# Fitting a nanobody to an alphaproteobacterial DNA-binding protein

The site on this DNA-binding protein from Alphaproteobacteria posed a problem of mixed chemistry. Acidic and basic side chains lay among alanines, prolines and other nonpolar residues, so a binder had to cover greasy surface without stranding charged groups away from water. All structures and binding outcomes here came from computational prediction, and none was measured experimentally.

Target sequence: MSDAPSTIAPEFAGFFAALQERALAFPCCDTCARFHWYPMKACPHCRSSVISWRRIAGTGSLYSWTTVRHAFDPAWRDRLPYIVALVEFPDAPGVRLIANVAADPESLAIGMAVTPCFDDGVAIGKSGVTFVPAGNA

Starting nanobody: QVQLVESGGGLVQPGGSLRLSCVASGFTSSTYTMNWFRQAPGKEREFVAGVHSEYDVTYYADSVKGRFTVSRDDAKNTVYLQMNSLKPEDTGVYYCKRWDTDLGRYLWGQGTQVTVSS

Modelled complex:
């Protein structure tokens, strides 16, 4: 009877809507102008309920990561090795997004610039976006 | 059966150019990351440059940005490293590195020597 999308929490709708448009958006309190992650009913900084989704420039900064080289489930073997990272955003201070990074682990450094790649594939970091090292011309 | 073979190294004067090739054979994956590393005698191997085929993205160590370019020819299973404005600091054995999904490990080529000296 129920075919509601119970596997997708409604509070994340703004994030996934932006992903469908190949953009990143995060909740920002309209009262105190501070971003937060994850989405919340009330601002964790000032308790206001007036919160909007704001799109940001997608360039992030690599905060931390780990390399996964082993999977107990054989269905995941084609995804090894993968990097699970926390990514920060200069344009959304306070947000740390868990996401995959597509690069060689030995090429990574704390603080390096990364840019989002939006695809229809499964994101192992559960964010729906994969980051790559930023190019520099 | 599965292998990576580098070529194109040589002796060149400072300011010169070389193009390295990395030919992959026996890999079954359609997407890949292939990376160039280098090692000078007595030093740790260091990352130089790489490409991620799924996103068609190249990335570079700070020491080579603007001088080195990675490109690929998937029809020939080859990734290239174009090295311009070579410096003595670029001297070393250059290796390519790729994950082998069937073996569950990284594979390395045998390396090709690059020597930059007057």
């Amino acid at each position: 009877m129920s075919d509601a999308p119970s596997t997708i929490a409604p509070e994340f709708a703004g994030f996934f809507a932006a992903l469908q448009e190949r953009a990143l958006a995060f909740p920002c309190c309209d009262t105190c102008a501070r971003f937060h992650w994850y989405p919340m009913k009330a601002c964790p900084h000032c308790r206001s309920s007036v919160i909007s989704w704001r799109r940001i420039a997608g360039t992030g900064s690599l905060y931390s990561w780990t390399t996964v080289r082993h999977a107990f489930d054989p269905a995941w073997r084609d995804r090894l090795p993968y990097i699970v990272a926390l990514v920060e955003f200069p344009d959304a201070p306070g947000v740390r997004l868990i996401a995959n990074v597509a690069a060689d682990p030995e090429s990574l450094a704390i603080g390096m610039a990364v840019t989002p790649c939006f695809d229809d594939g499964v994101a192992i970091g559960k964010s729906g976006v994969t980051f790559v090292p930023a190019g520099n011309a | 059966q599965v292998q990576l073979v580098e070529s194109g190294g040589g002796l060149v004067q400072p300011g010169g150019s070389l193009r390295l090739s990395c030919v992959a054979s026996g890999f079954t994956s359609s997407t890949y990351t292939m990376n160039w590393f280098r090692q000078a005698p007595g030093k740790e191997r260091e990352f130089v440059a790489g490409v991620h085929s799924e996103y068609d993205v190249t990335y570079y160590a700070d020491s080579v940005k603007g001088r080195f370019t990675v490109s690929r020819d998937d029809a020939k299973n080859t990734v290239y490293l174009q090295m311009n404005s070579l410096k003595p600091e670029d001297t070393g054995v250059y290796y390519c590195k790729r994950w082998d999904t069937d073996l569950g490990r990284y594979l390395w080529g045998q390396g090709t020597q690059v020597t930059v000296s007057s």

Numbering runs sequentially along each chain, rather than by an antibody scheme. Each mutant was built on and compared with the reference, meaning the best design up to that point. Residues belong to the nanobody unless labelled as the target's.

## W99M, T101Y and Y106M

These CDR3 changes made predicted binding much weaker, leaving no reliable pose. In the reference, W99 and Y106 lay against target P81, W99 also touched target L80 and hydrogen-bonded to its backbone, and T101 met target D78. Flexible methionines may have replaced the flat rings poorly, although the added bulk at 101 could also have been responsible.

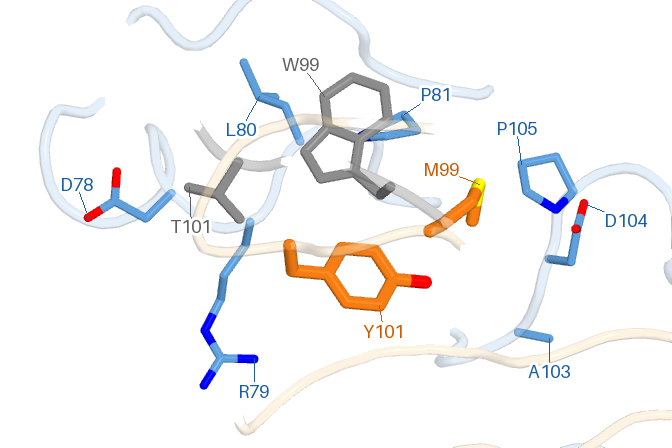
W99M and T101Y near target D78, L80 and P81, with old side chains gray, new ones orange and target residues blue. These views use one predicted model apiece and draw its polar contacts as dashes; the discussion ignores those that don't recur across predictions.

## Y55S and Y59P

Computed binding fell sharply, and the complex could not be modelled with confidence. In CDR2, Y55 had covered target A102, C117, T130 and V132 and hydrogen-bonded to target D119. Y59 had covered target A103, S107 and P133 and bonded to the target's D104 backbone. Both rings went at once, and proline may also have distorted the nanobody's strand.

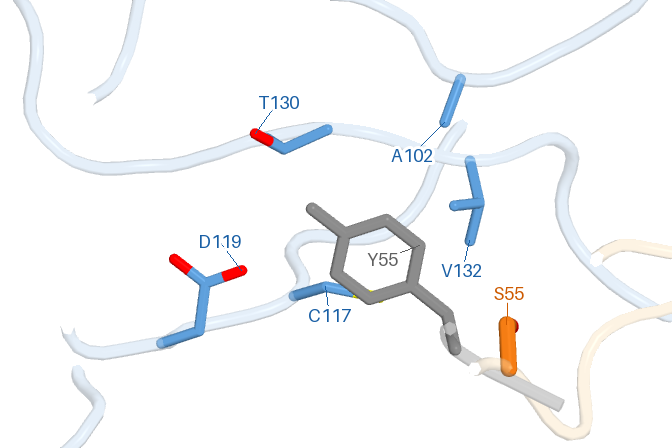
Y55S, overlaid on the earlier pose, near target A102, C117, D119, T130 and V132.

## T31I

This mutant outperformed the start in silico and became the reference. T31 in CDR1 had no steady partner, whereas isoleucine rested on target R79, plausibly against the arginine's hydrocarbon stem. Elsewhere, E54 gained a salt bridge to target R79, S29 reached target D78 and W99 reached target R69. W99 lost its backbone hydrogen bond, and T101 left target D78.

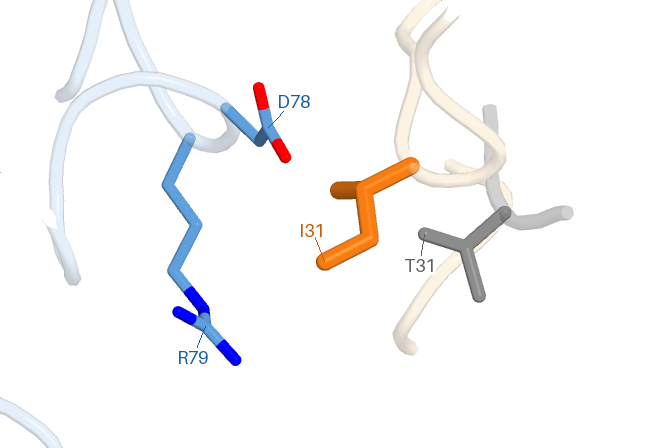
T31I beside target D78 and R79.

## N35R and T101I

Predicted binding was far weaker, with no dependable pose. N35 in CDR1 had hydrogen-bonded to target D104, and T101 had touched target R77. Arginine complements aspartate in charge, but it may have been too long for this space. The effect of T101I could not be separated out.

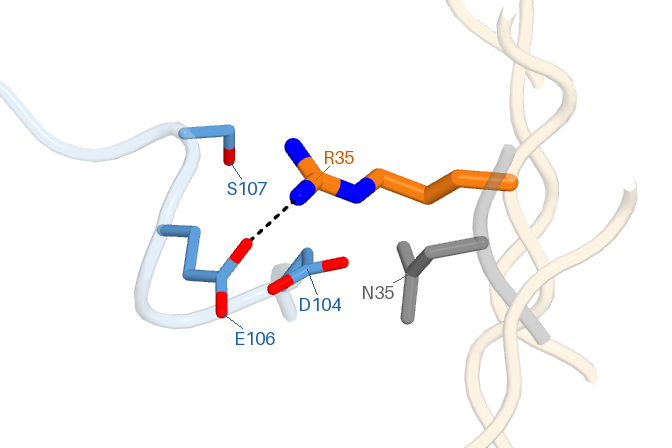
N35R near target D104, E106 and S107.

## I31P

Computed binding was essentially unchanged, so I31 stayed. Proline gave up the contact with target R79, and S29 lost target D78. Those contacts alone therefore seemed not to explain the earlier gain, which may have involved loop shape.

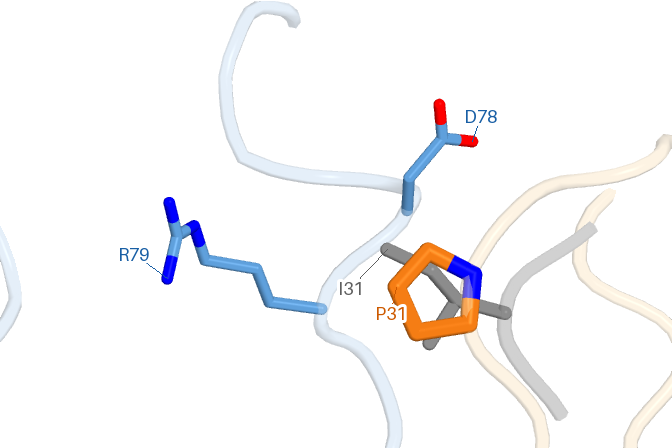
I31P beside target D78 and R79.

## S29Y and H52F

The pair underperformed badly in silico. Y29 did not keep serine's contact with target D78. F52 in CDR2 still touched target A102, as histidine had, but the pose shifted and Y55 lost that alanine. Either larger side chain could have displaced the nanobody.

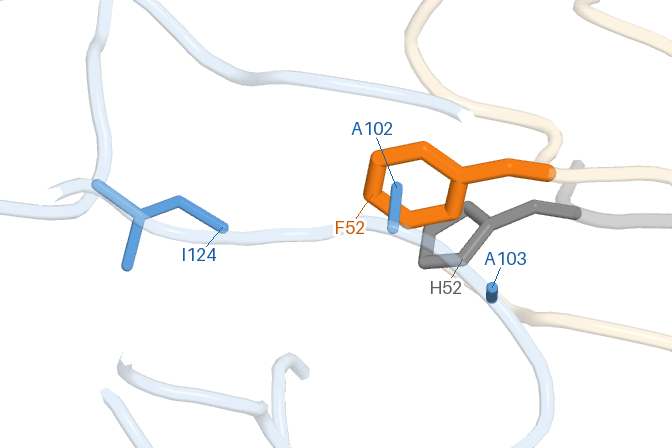
H52F near target A102, A103 and I124.

## N35A, Y55N and D102Y

Predicted binding stayed about level, and the reference was retained. A35 still touched target D104, without a hydrogen bond. N55 only grazed the surface, where tyrosine had covered target A102, V122 and T130, and Y102 lost the salt bridge to target R77. New contacts from K65 to target N136 and from Y106 to target P105 may have compensated, but none of the lost interactions appeared indispensable.

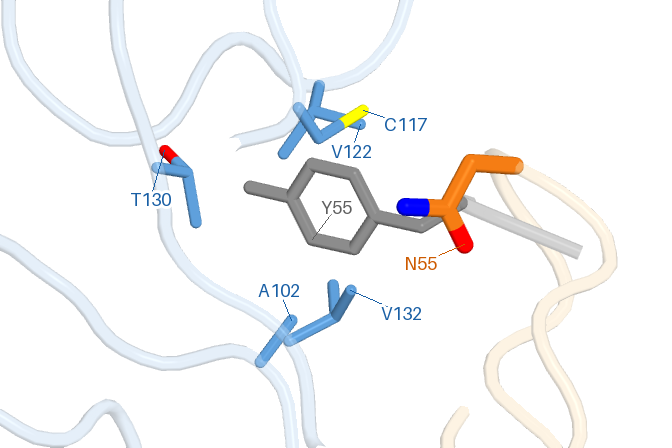
Y55N near target A102, C117, V122, T130 and V132.

## T33I and N35S

Computed binding rose substantially, and both CDR1 changes were carried forward. T33 had scarcely reached target D104, while I33 settled against it and target A103. S35 preserved the hydrogen bond to target D104 with a shorter side chain. Added nonpolar contact beside a compact hydrogen-bond donor was a plausible explanation, though neither change was tested alone.

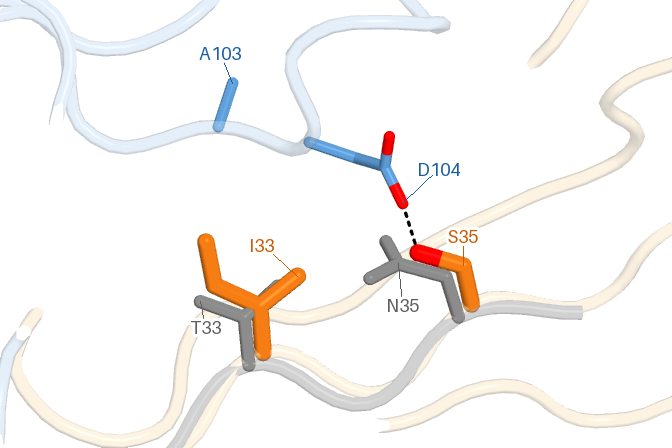
T33I and N35S beside target A103 and D104.

## V57Q and Y59R

Predicted binding weakened greatly, and no convincing pose emerged. V57 had made a hydrophobic contact with target V132, next to the ring of Y59 on target P133. Long polar side chains probably suited this nonpolar stretch of strand poorly.

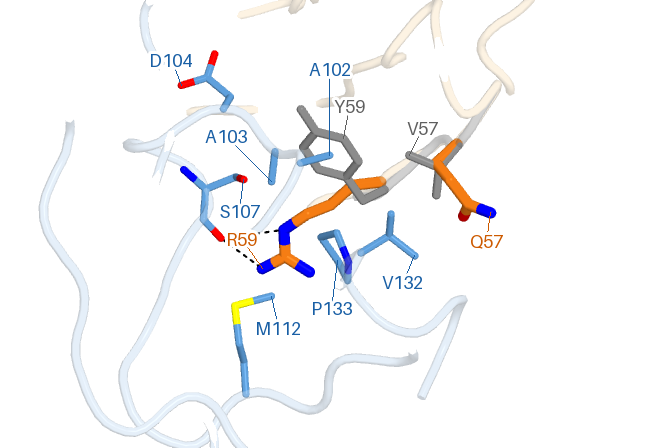
V57Q and Y59R near target A103, S107, V132 and P133.

## I31F and D102N

This mutant underperformed the reference in silico. F31 kept the contact with target R79, but neutral N102 lost the salt bridge to target R77, and I33 slipped off target A103. Since an earlier mutant had tolerated losing that bridge, the bulkier ring at 31 may have contributed.

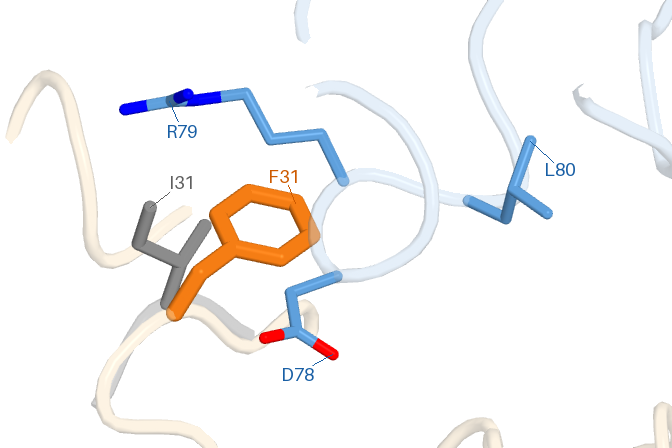
I31F near target D78, R79 and L80.

## H52V, T101N and R105E

Predicted binding was stronger, and this mutant took over as the reference. V52 kept histidine's contact with target A102, which I33 now reached too. N101 touched target R77 as threonine had and added a hydrogen bond to its backbone. Position 105 in CDR3 had no steady partner before or after. Closer packing and the new bond may both have helped, and an effect of overall charge could not be excluded.

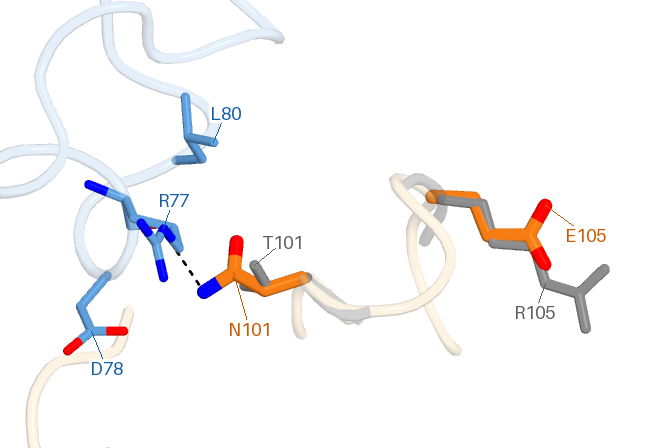
T101N and R105E with target R77, D78 and L80.

## Y59R

On its own, this change sent computed binding steeply down. Arginine touched target S107 and P133 and hydrogen-bonded to the serine's side chain and backbone. However, it lost tyrosine's contact with target A103 and the bond to the target's D104 backbone. The new bonds evidently could not replace the fit of the ring and its hydroxyl.

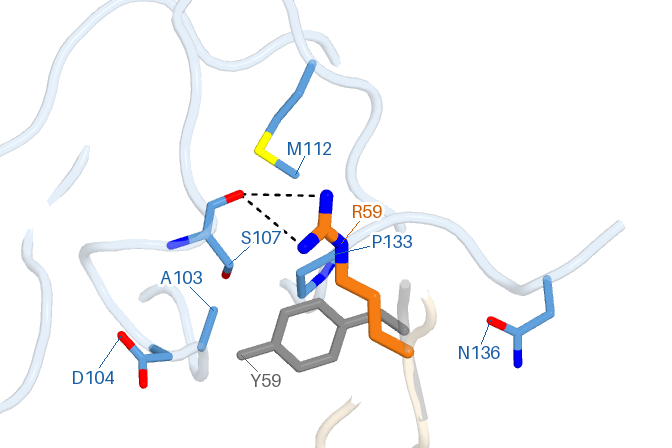
Y59R near target A103, D104, S107 and P133.

## I31V and S35Q

The mutant underperformed by a wide margin in silico and yielded no trustworthy pose. I31 had touched target D78 and R79, and S35 had bonded to target D104. Glutamine can donate hydrogen bonds too, so its length was a likelier problem than its polarity, and the shorter valine may have added to the loss.

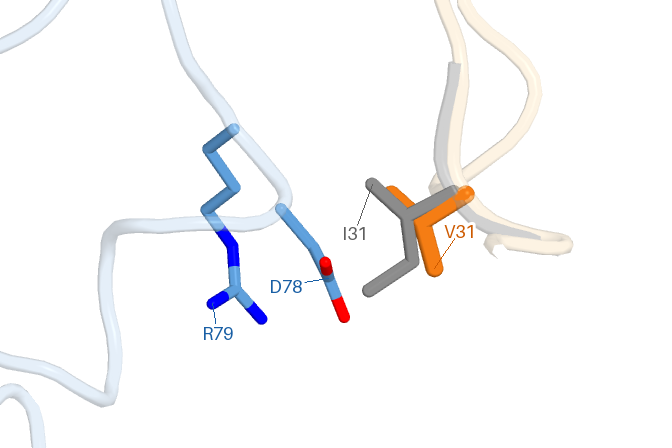
I31V, overlaid on the earlier pose, beside target D78 and R79.

## S29H, I31V and E54P

Computed binding went down. None of the new residues held a steady contact, so the packing on target D78 and R79 vanished, along with E54's salt bridge to that arginine. Removing E54 from the vicinity of like-charged target D119, and a new contact between K97 and target D104, apparently did not compensate.

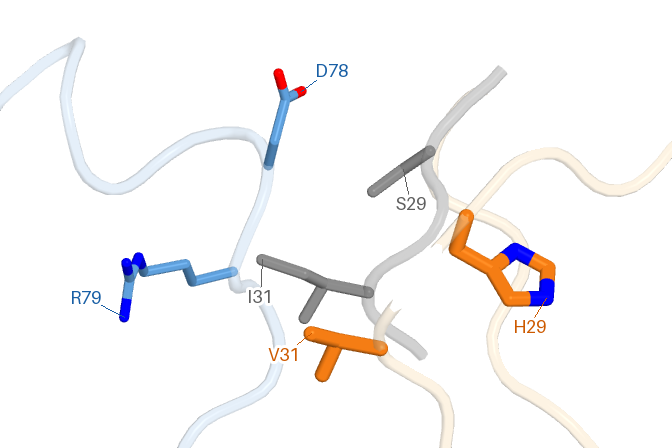
I31V and S29H beside target D78 and R79.

## S35Y and Y59W

Predicted binding was much weaker, and the nanobody found no well-defined pose. Both original residues had hydrogen-bonded to target D104, one through its own short side chain and the other through its phenolic hydroxyl. Enlarging both probably crowded this region, and tryptophan also lacked that hydroxyl.

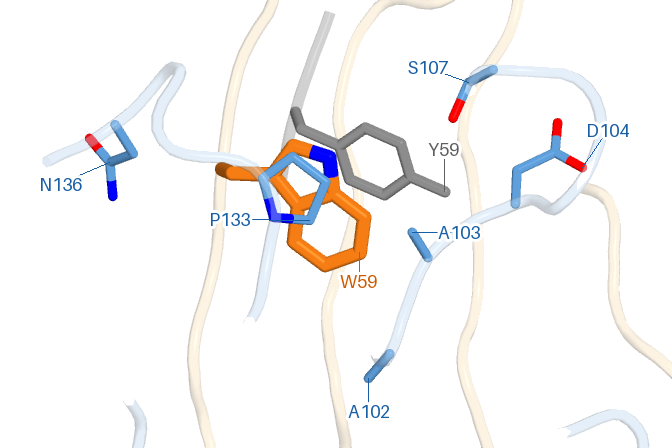
Y59W near target A103, D104, S107 and P133.

## I33V and S35H

Computed binding dropped heavily. H35 bonded to both the side chain and backbone of target D104, R45 gained a salt bridge to target E106, and Y59 bonded to target S107. Yet V33 lost isoleucine's hold on target A102 and A103, and Y55 also left target A102. The extra polar contacts seemed a poor trade for that packing.

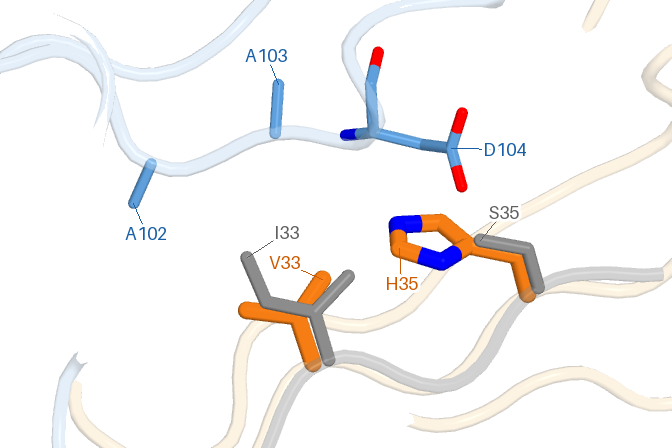
I33V and S35H near target A102, A103 and D104.

## What the predictions favored

The best design carried T31I, T33I, N35S, H52V, T101N and R105E. It had a confidently modelled interface and far outperformed the start in silico.

Final nanobody: QVQLVESGGGLVQPGGSLRLSCVASGFTSSIYIMSWFRQAPGKEREFVAGVVSEYDVTYYADSVKGRFTVSRDDAKNTVYLQMNSLKPEDTGVYYCKRWDNDLGEYLWGQGTQVTVSS

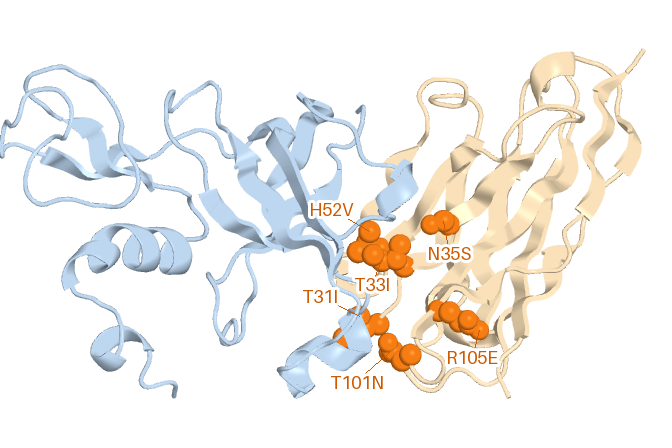
The final complex, with the target pale blue, the nanobody pale orange and changed side chains as orange spheres.

The predictions favored close packing around the target's A102–D104 loop, with aliphatic I33 and V52 on its alanines and a small residue, such as serine, at 35. K97 paired with target D104 and E106, while framework F37 and F47 packed nearby. Tyrosine at 59 had the clearest individual support. V57 and the more replaceable Y55 covered the neighboring target strands.

Along the target's R77–P81 stretch, the favored design used isoleucine at 31, an acid at 54, a hydrogen-bonding amide at 101, and aromatic W99 and Y106 on the proline.

The predictions argued against arginine at 59 and against anything larger than asparagine at 35, although the latter was only tested alongside other changes. They also disfavored giving up nonpolar packing in exchange for extra hydrogen bonds.